# Greasy Helices, Charged Rims: A Nanobody on a VapC9 PIN-like Domain

## The site and the parent sequence

How does a small protein grip a surface that is oily in the middle and charged around the edge? That is the problem posed by the VapC9 PIN-like domain-containing protein of an unclassified Candidatus Micrarchaeota. Its helices offer F21, F23, F67, V70 and L71, but K24, R56, R58, R63 and K74 lie close by, as do the acids D26, E73 and E78. A binder must cover the nonpolar residues without stranding the charged ones.

Target sequence: MGNRKDMRKVILDTNFLLIPFKFKIDVFGEIERLVEEPHEILVPSGVIGELLHLQRNRGELGRSANFAFVLLEKMRTEGKVKEIESRGDVDGWIGKFASENEGVIVCTNDIYLKKTLQKMKLKTIVLRERGYLALV

The binder was a nanobody, numbered sequentially along the chain shown.

Starting parent sequence: EVQLQESGGGLVQAGGSLRLSCAASGSLFNVFFMGWYRQAPGKQREVVAVIFSDDSTAYVDSVKGRFTISRDNAKNTVYLQMNSLKPEDTAVYYCNVQGKGPDGPSEWGKGTLVTVSS

Modelled complex:
Amino acid sequence: MGNRKDMRKVILDTNFLLIPFKFKIDVFGEIERLVEEPHEILVPSGVIGELLHLQRNRGELGRSANFAFVLLEKMRTEGKVKEIESRGDVDGWIGKFASENEGVIVCTNDIYLKKTLQKMKLKTIVLRERGYLALV
Amino acid sequence: EVQLQESGGGLVQAGGSLRLSCAASGSLFNVFFMGWYRQAPGKQREVVAVIFSDDSTAYVDSVKGRFTISRDNAKNTVYLQMNSLKPEDTAVYYCNVQGKGPDGPSEWGKGTLVTVSS
Repeated sequence: MGNRKDMRKVILDTNFLLIPFKFKIDVFGEIERLVEEPHEILVPSGVIGELLHLQRNRGELGRSANFAFVLLEKMRTEGKVKEIESRGDVDGWIGKFASENEGVIVCTNDIYLKKTLQKMKLKTIVLRERGYLALV
Repeated sequence: EVQLQESGGGLVQAGGSLRLSCAASGSLFNVFFMGWYRQAPGKQREVVAVIFSDDSTAYVDSVKGRFTISRDNAKNTVYLQMNSLKPEDTAVYYCNVQGKGPDGPSEWGKGTLVTVSS
């Protein structure tokens, strides 16, 4: 409740938030299933900005981003997701945040960010080929 | 296969109300969400309201407090109650169903026109 050092920080990146519409997966329900420890779910402000930009695209990408933004606002209003301030390149910021804080889990569908985090021995939640999320 | 049929669109004066209905034919199981999107002239199709399998809902900010999504599982129907309508709500409204997982249905209705006159 207060300053709990054992609280896991689950960070959402932009391409992860496109999963619910594109792949029809309840990513928040899956996070709750996969992360059994006490945790909070955090979205960098840069991710919100990227979603706002992406929703201007036509077709499925725009609809996926538009849905992600509305879902994210619902989760924020319900107190299940918190925004944190980020600066500059989102992937770079996430990598730095994860290296500087203990207990970070990064939710991403970006191959490069995933590989970078794995080289740093950091935990990730990723989409597998059979349409499910896994903690690796 | 699921087919969706919208009804309830029409012409209404600002401040008025309409209720949209979307009847689903076929089997609805493993639903992730059902909802309403709209597309105004010259704009992208945007989400208006969704209802998830646990009955939780989400709305775009511009309709919060004015629109209410609900469903009747016995009738396989989702509703959008639209109150305090504004000219900027003028759009074609589309019903949408998304089933869970890669094999789940992704179906859209043909749309129903809502025109709100000032």

Every structure and every outcome below was computed from modelled interfaces, not measured at the bench.

In the starting model, F32 and F33 of CDR1 covered the target's P20–D26 stretch and its F21 and F67. In CDR2, V50 and F52 met F67, while F52 and A58 lay against K74. The framework residue V47 touched N66 and V70, and CDR3 reached K24 through backbone hydrogen bonds from G101 and G104.

## Around F21, F67 and K74

The computed verdict on F to Y at position 33 was strongly reduced binding, so the parent sequence stayed. In CDR1, F33 had packed against the target's F21 and F67. Y33 kept only F67, and the neighbouring binder residue V50 lost its own contact there. The added hydroxyl probably sat poorly among nonpolar surfaces.

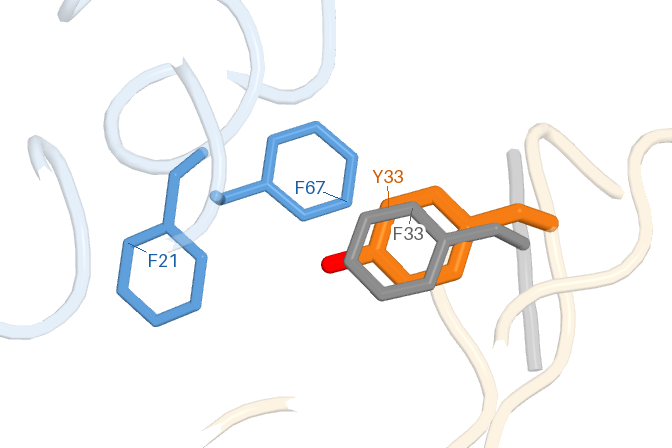
In this close-up of F to Y at position 33, the old side chain is gray, the new one orange, and the target's F21 and F67 blue. Each close-up shows one of several predicted models, with close polar atoms joined by dashes; the text counts only contacts that most of the models share.

The predicted outcome of Q to W at position 98 for engagement of the target was a large loss, and the parent sequence was kept. Q98, in CDR3, had made only slight contact with the target's F21 and K24. The model could not place W98 reliably, so its contacts cannot be read. The much larger side chain may simply have been too big for this spot.

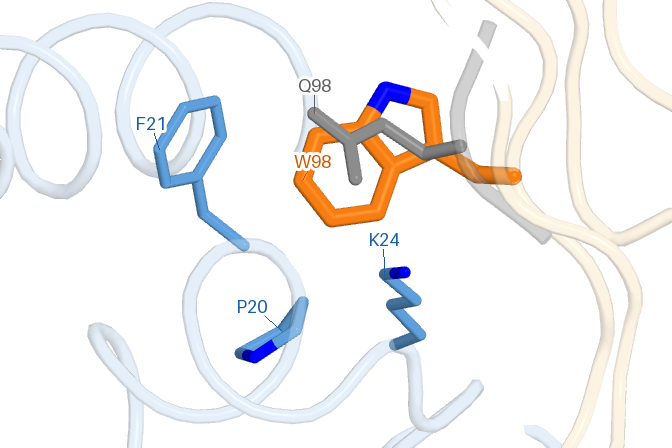
Q to W at position 98, shown with the target's P20, F21 and K24.

The A to P variant at position 58 was thought to leave this binder far less able to bind the target, and it was not carried forward. A58, in CDR2, had rested on the target's K74. P58 touched both V70 and K74, S56 now met K74, and the binder's D54 formed a salt bridge with K74. These gains do not explain the loss. One possible cost is that D54 also came close to the target's E78, which carries the same negative charge.

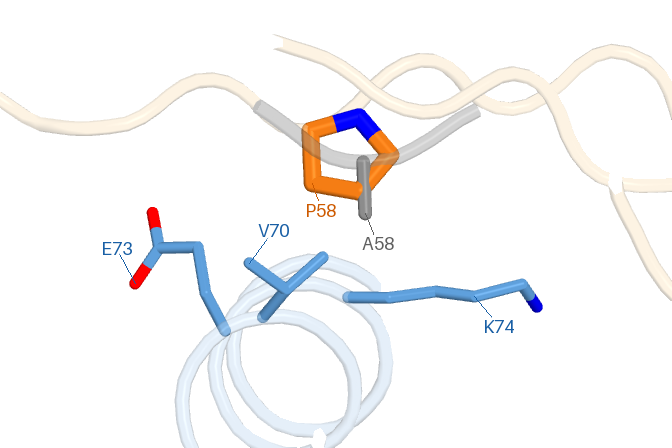
A to P at position 58, shown with the target's V70, E73 and K74.

## The far end of CDR3

Given S to D at position 106, the mutant was expected to fall short of the parent sequence in binding the target, which therefore remained in place. S106 had only brushed the target's K24, whereas D106 packed against it. An acid beside a lysine looks favorable on charge alone, so the contacts leave this result unexplained.

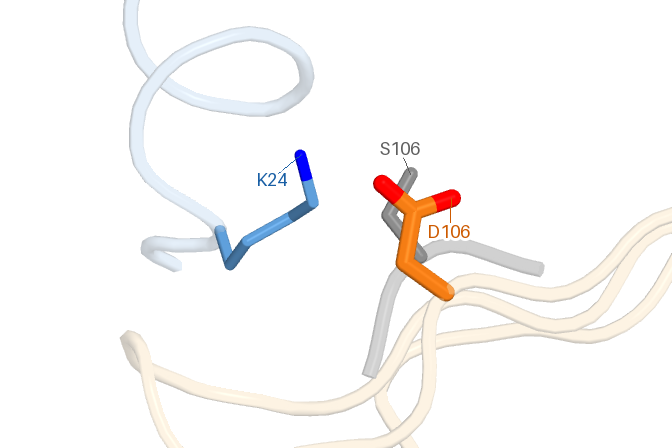
S to D at position 106, shown with the target's K24.

The computed verdict on P to G at position 105 was strongly reduced binding, and the parent sequence again stood. Both P105 and G105 made just a slight contact with the target's K24, so the interface itself shows no cause. The loss of nonpolar bulk from the loop may have mattered.

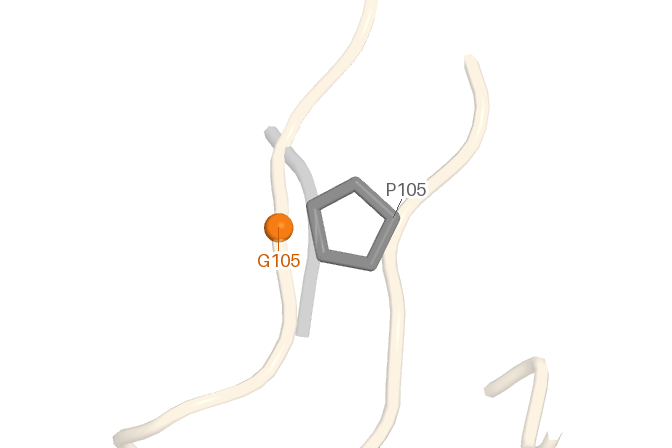
P to G at position 105, where no target residue is close enough to be drawn.

## CDR1 over the P20–D26 stretch

The predicted outcome of F to Y at position 32 for engagement of the target was an improvement, and this mutant became the new parent sequence. F32 had packed on the target's P20, K24, I25 and D26. Y32 kept all four contacts, and its side chain added a hydrogen bond to the backbone of I25. The likely benefit is that tyrosine retained the aromatic ring while giving a polar partner to the target's backbone.

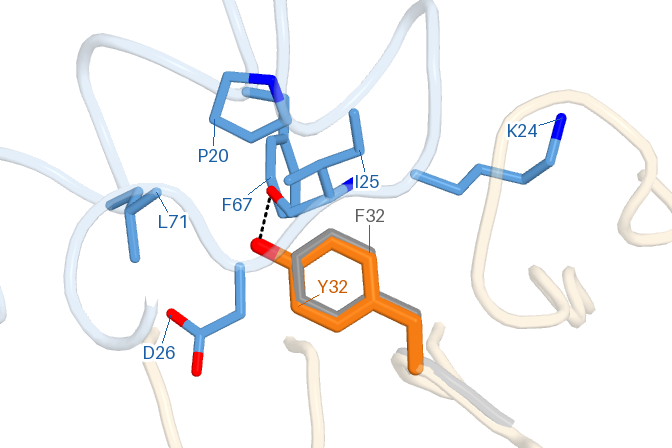
F to Y at position 32, shown with the target's P20, K24, I25, D26, F67 and L71.

On this new background, the F to Y variant at position 33 was thought to leave the binder about as able to bind the target, so the parent sequence was unchanged. Y33 again kept F67 and lost F21, and the binder's W108 let go of the target's R63. The same replacement had been predicted to be very costly when position 32 was still F. The contacts do not show why its penalty faded beside Y32.

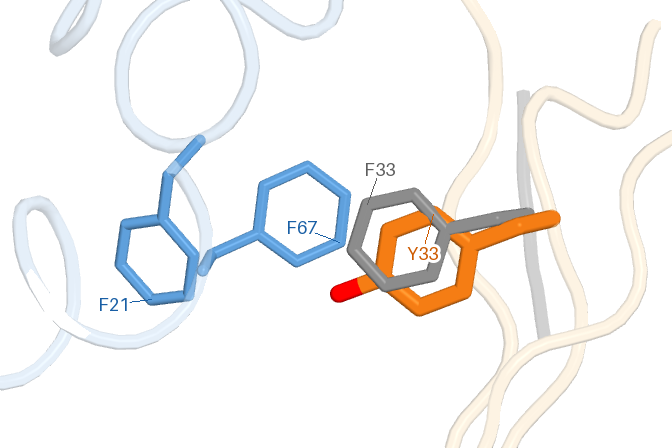
F to Y at position 33 beside Y32, shown with the target's F21 and F67.

## CDR3 beside K24

Given S to D at position 106, now alongside Y32, the mutant was expected to fall short of the parent sequence, which was retained. S106 had no steady contact with the target in this background. D106 packed on K24 and formed a salt bridge with it. Elsewhere in CDR3, however, Q98 lost its packing on K24, P102 its contact with G131, and G104 its backbone hydrogen bond to K24. The new charge pairing perhaps did not repay those losses.

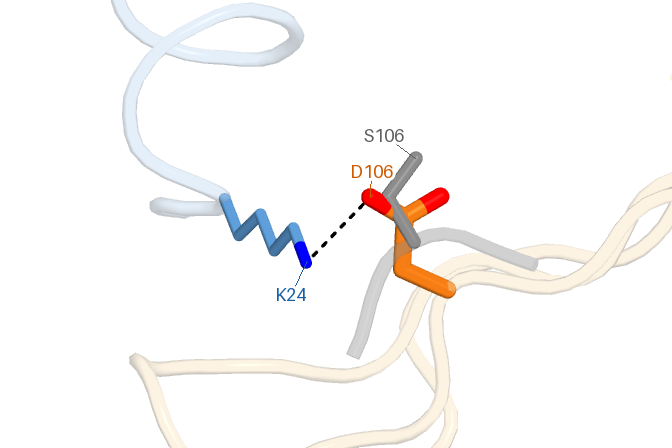
S to D at position 106 beside Y32, shown with the target's K24.

The computed verdict on P to I at position 105 was essentially unchanged binding, and the parent sequence stayed. Like P105, I105 touched the target's K24 only lightly. Isoleucine is also nonpolar and has a substantial side chain, which may be why the exchange was tolerated where glycine, tried on the earlier background, was not.

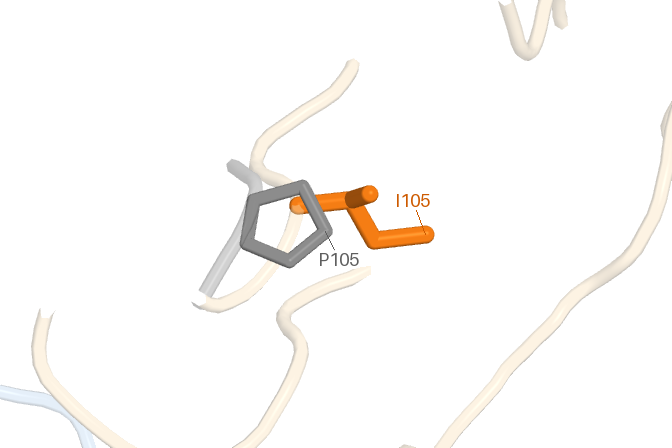
P to I at position 105, where no target residue is close enough to be drawn.

## Where CDR1 and CDR3 meet the target

The predicted outcome of Y to I at position 32 for engagement of the target was a large loss, and the replacement was dropped. Y32 had covered the target's P20, K24, I25 and D26 and hydrogen-bonded to the backbone of I25. I32 could not be positioned with confidence. Isoleucine is nonpolar but offers neither an aromatic ring nor a hydroxyl, a plausible reason for the drop.

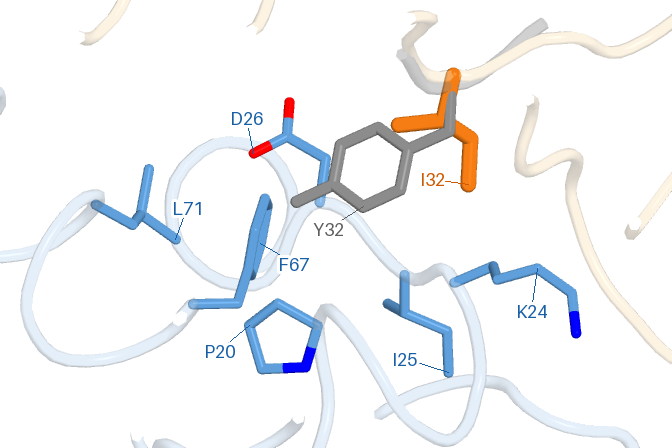
Y to I at position 32, laid onto the earlier design's pose, with the target's P20, K24, I25, D26, F67 and L71.

The N to M variant at position 96 was thought to leave this binder about as able to bind the target, and the parent sequence was kept. N96, in CDR3, had no steady target contact, while M96 packed on F21. The side chains of S56 and Q98 gained hydrogen bonds, to K74 and to the backbone of F21 respectively, and Y32 reached F67. Against this, Y32 lost its packing on K24 and I25, and F33 lost F21. Gains and losses may roughly have cancelled.

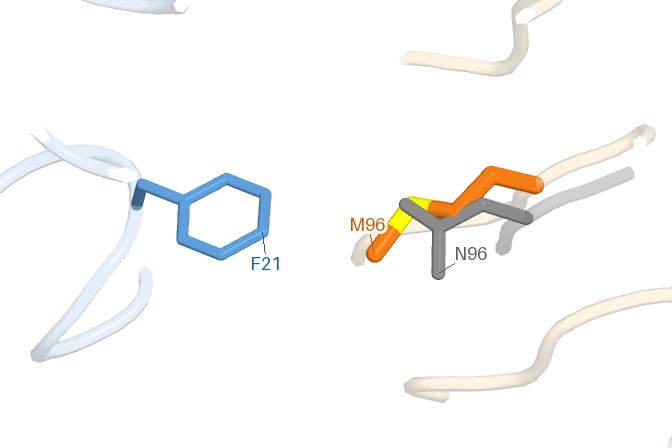
N to M at position 96, shown with the target's F21.

Given F to W at position 33, the mutant was expected to fall far short of the parent sequence in binding the target, so nothing was carried forward. W33 kept F33's contacts with the target's F21 and F67 and added P20. More contact did not mean better predicted binding here, and the larger side chain may have crowded its surroundings.

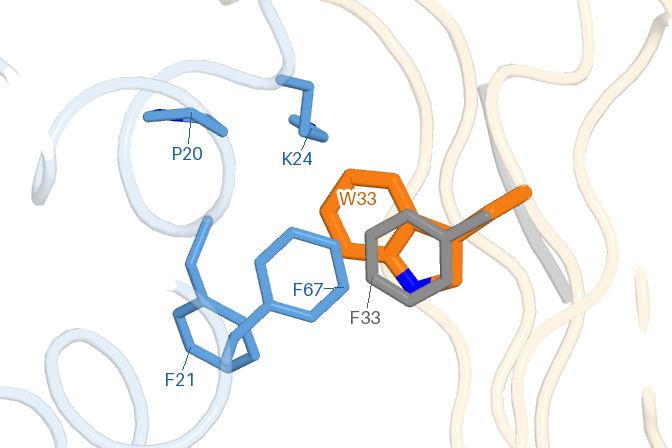
F to W at position 33, shown with the target's P20, F21, K24 and F67.

The computed verdict on Q to A at position 98 was improved binding, and this mutant became the parent sequence, now carrying both Y32 and A98. Q98 had packed on the target's K24, and A98 still did. With the contact unchanged, the gain may come from a smaller, less polar side chain, which also fits the poor result for tryptophan at this position.

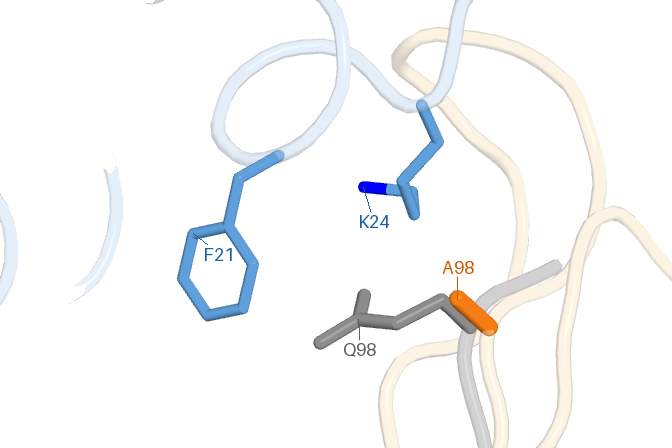
Q to A at position 98, shown with the target's F21 and K24.

The predicted outcome of Y to R at position 32 for engagement of the target was a large loss, and the parent sequence remained. Y32 had packed on the target's P20, K24, I25 and D26, but R32 had no reliable placement. Arginine lacks the aromatic ring and brings a positive charge toward K24, which probably counted against it despite the nearby D26.

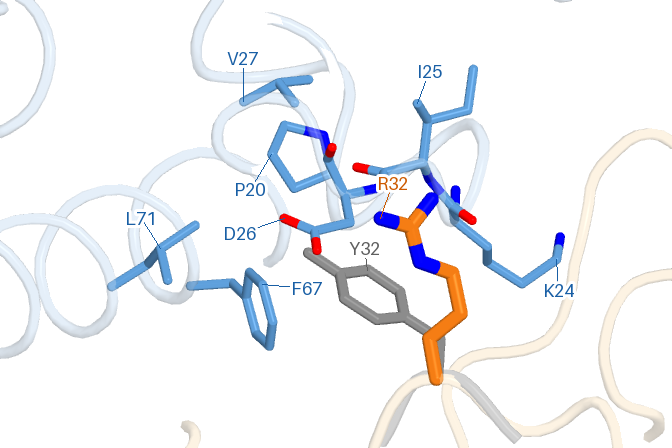
Y to R at position 32, laid onto the earlier design's pose, with the target's P20, K24, I25, D26, V27, F67 and L71.

## CDR2 against F67, L71 and K74

The F to L variant at position 52 was thought to leave this binder far less able to bind the target, and it was set aside. F52 had spanned the target's F67, L71 and K74. The model gave L52 no dependable position. Leucine is nonpolar too, so the smaller size and missing aromatic ring are the likelier problem.

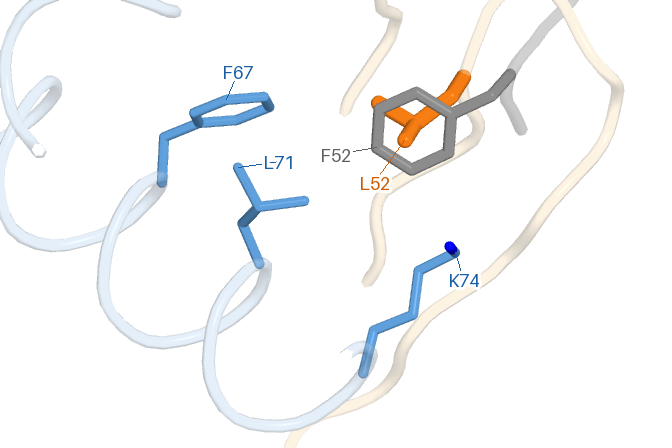
F to L at position 52, shown with the target's F67, L71 and K74.

Given S to N at position 56, the mutant was expected to fall far short of the parent sequence, which was kept. The side chain of S56 had hydrogen-bonded to the target's K74. N56 only packed on it, although Q44 gained a side-chain hydrogen bond to the backbone of R56. Losing the polar link to K74 may have cost more than that gain returned.

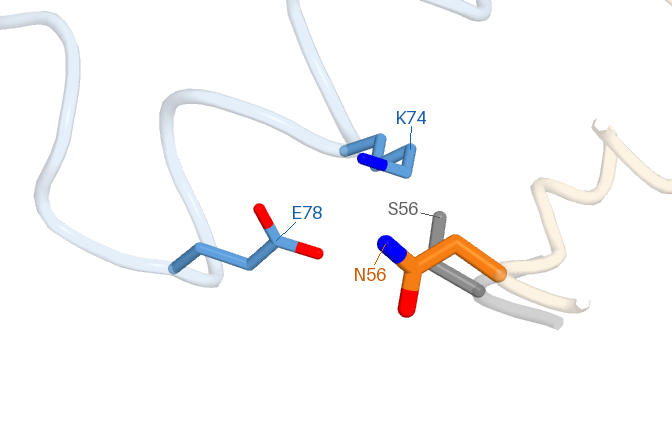
S to N at position 56, shown with the target's K74 and E78.

## The complete interface

The overall best design was the parent sequence carrying Y32 and A98, predicted to bind far better than the starting nanobody.

Best design: EVQLQESGGGLVQAGGSLRLSCAASGSLFNVYFMGWYRQAPGKQREVVAVIFSDDSTAYVDSVKGRFTISRDNAKNTVYLQMNSLKPEDTAVYYCNVAGKGPDGPSEWGKGTLVTVSS

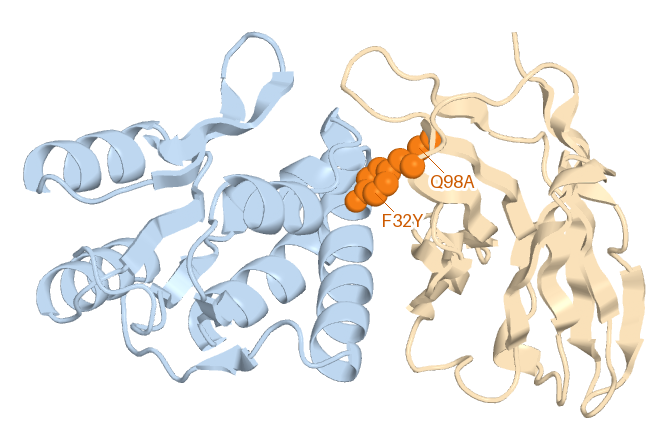
The whole complex, with the target pale blue, the binder pale orange, and the side chains that differ from the start as orange spheres.

## What this target wants from a binder

The predictions favor an aromatic side chain at position 32, ideally tyrosine, against the target's P20, K24, I25 and D26; isoleucine and arginine both fared badly. Position 33 favors phenylalanine over F21 and F67. Tryptophan was disfavored, and tyrosine was tolerated only beside Y32. Position 52 favors phenylalanine across F67, L71 and K74.

Around the charged rim, small side chains did best: alanine at 98 near K24, serine at 56 to hydrogen-bond with K74, and alanine rather than proline at 58. At 105, proline or isoleucine seems preferable to glycine, though these were compared on different backgrounds. Aspartate at 106 is best avoided despite its attraction to K24, having been disfavored on both backgrounds tried. The broader lesson is that an added contact or salt bridge is not a gain in itself. It has to come without disturbing the aromatic and backbone contacts already in place.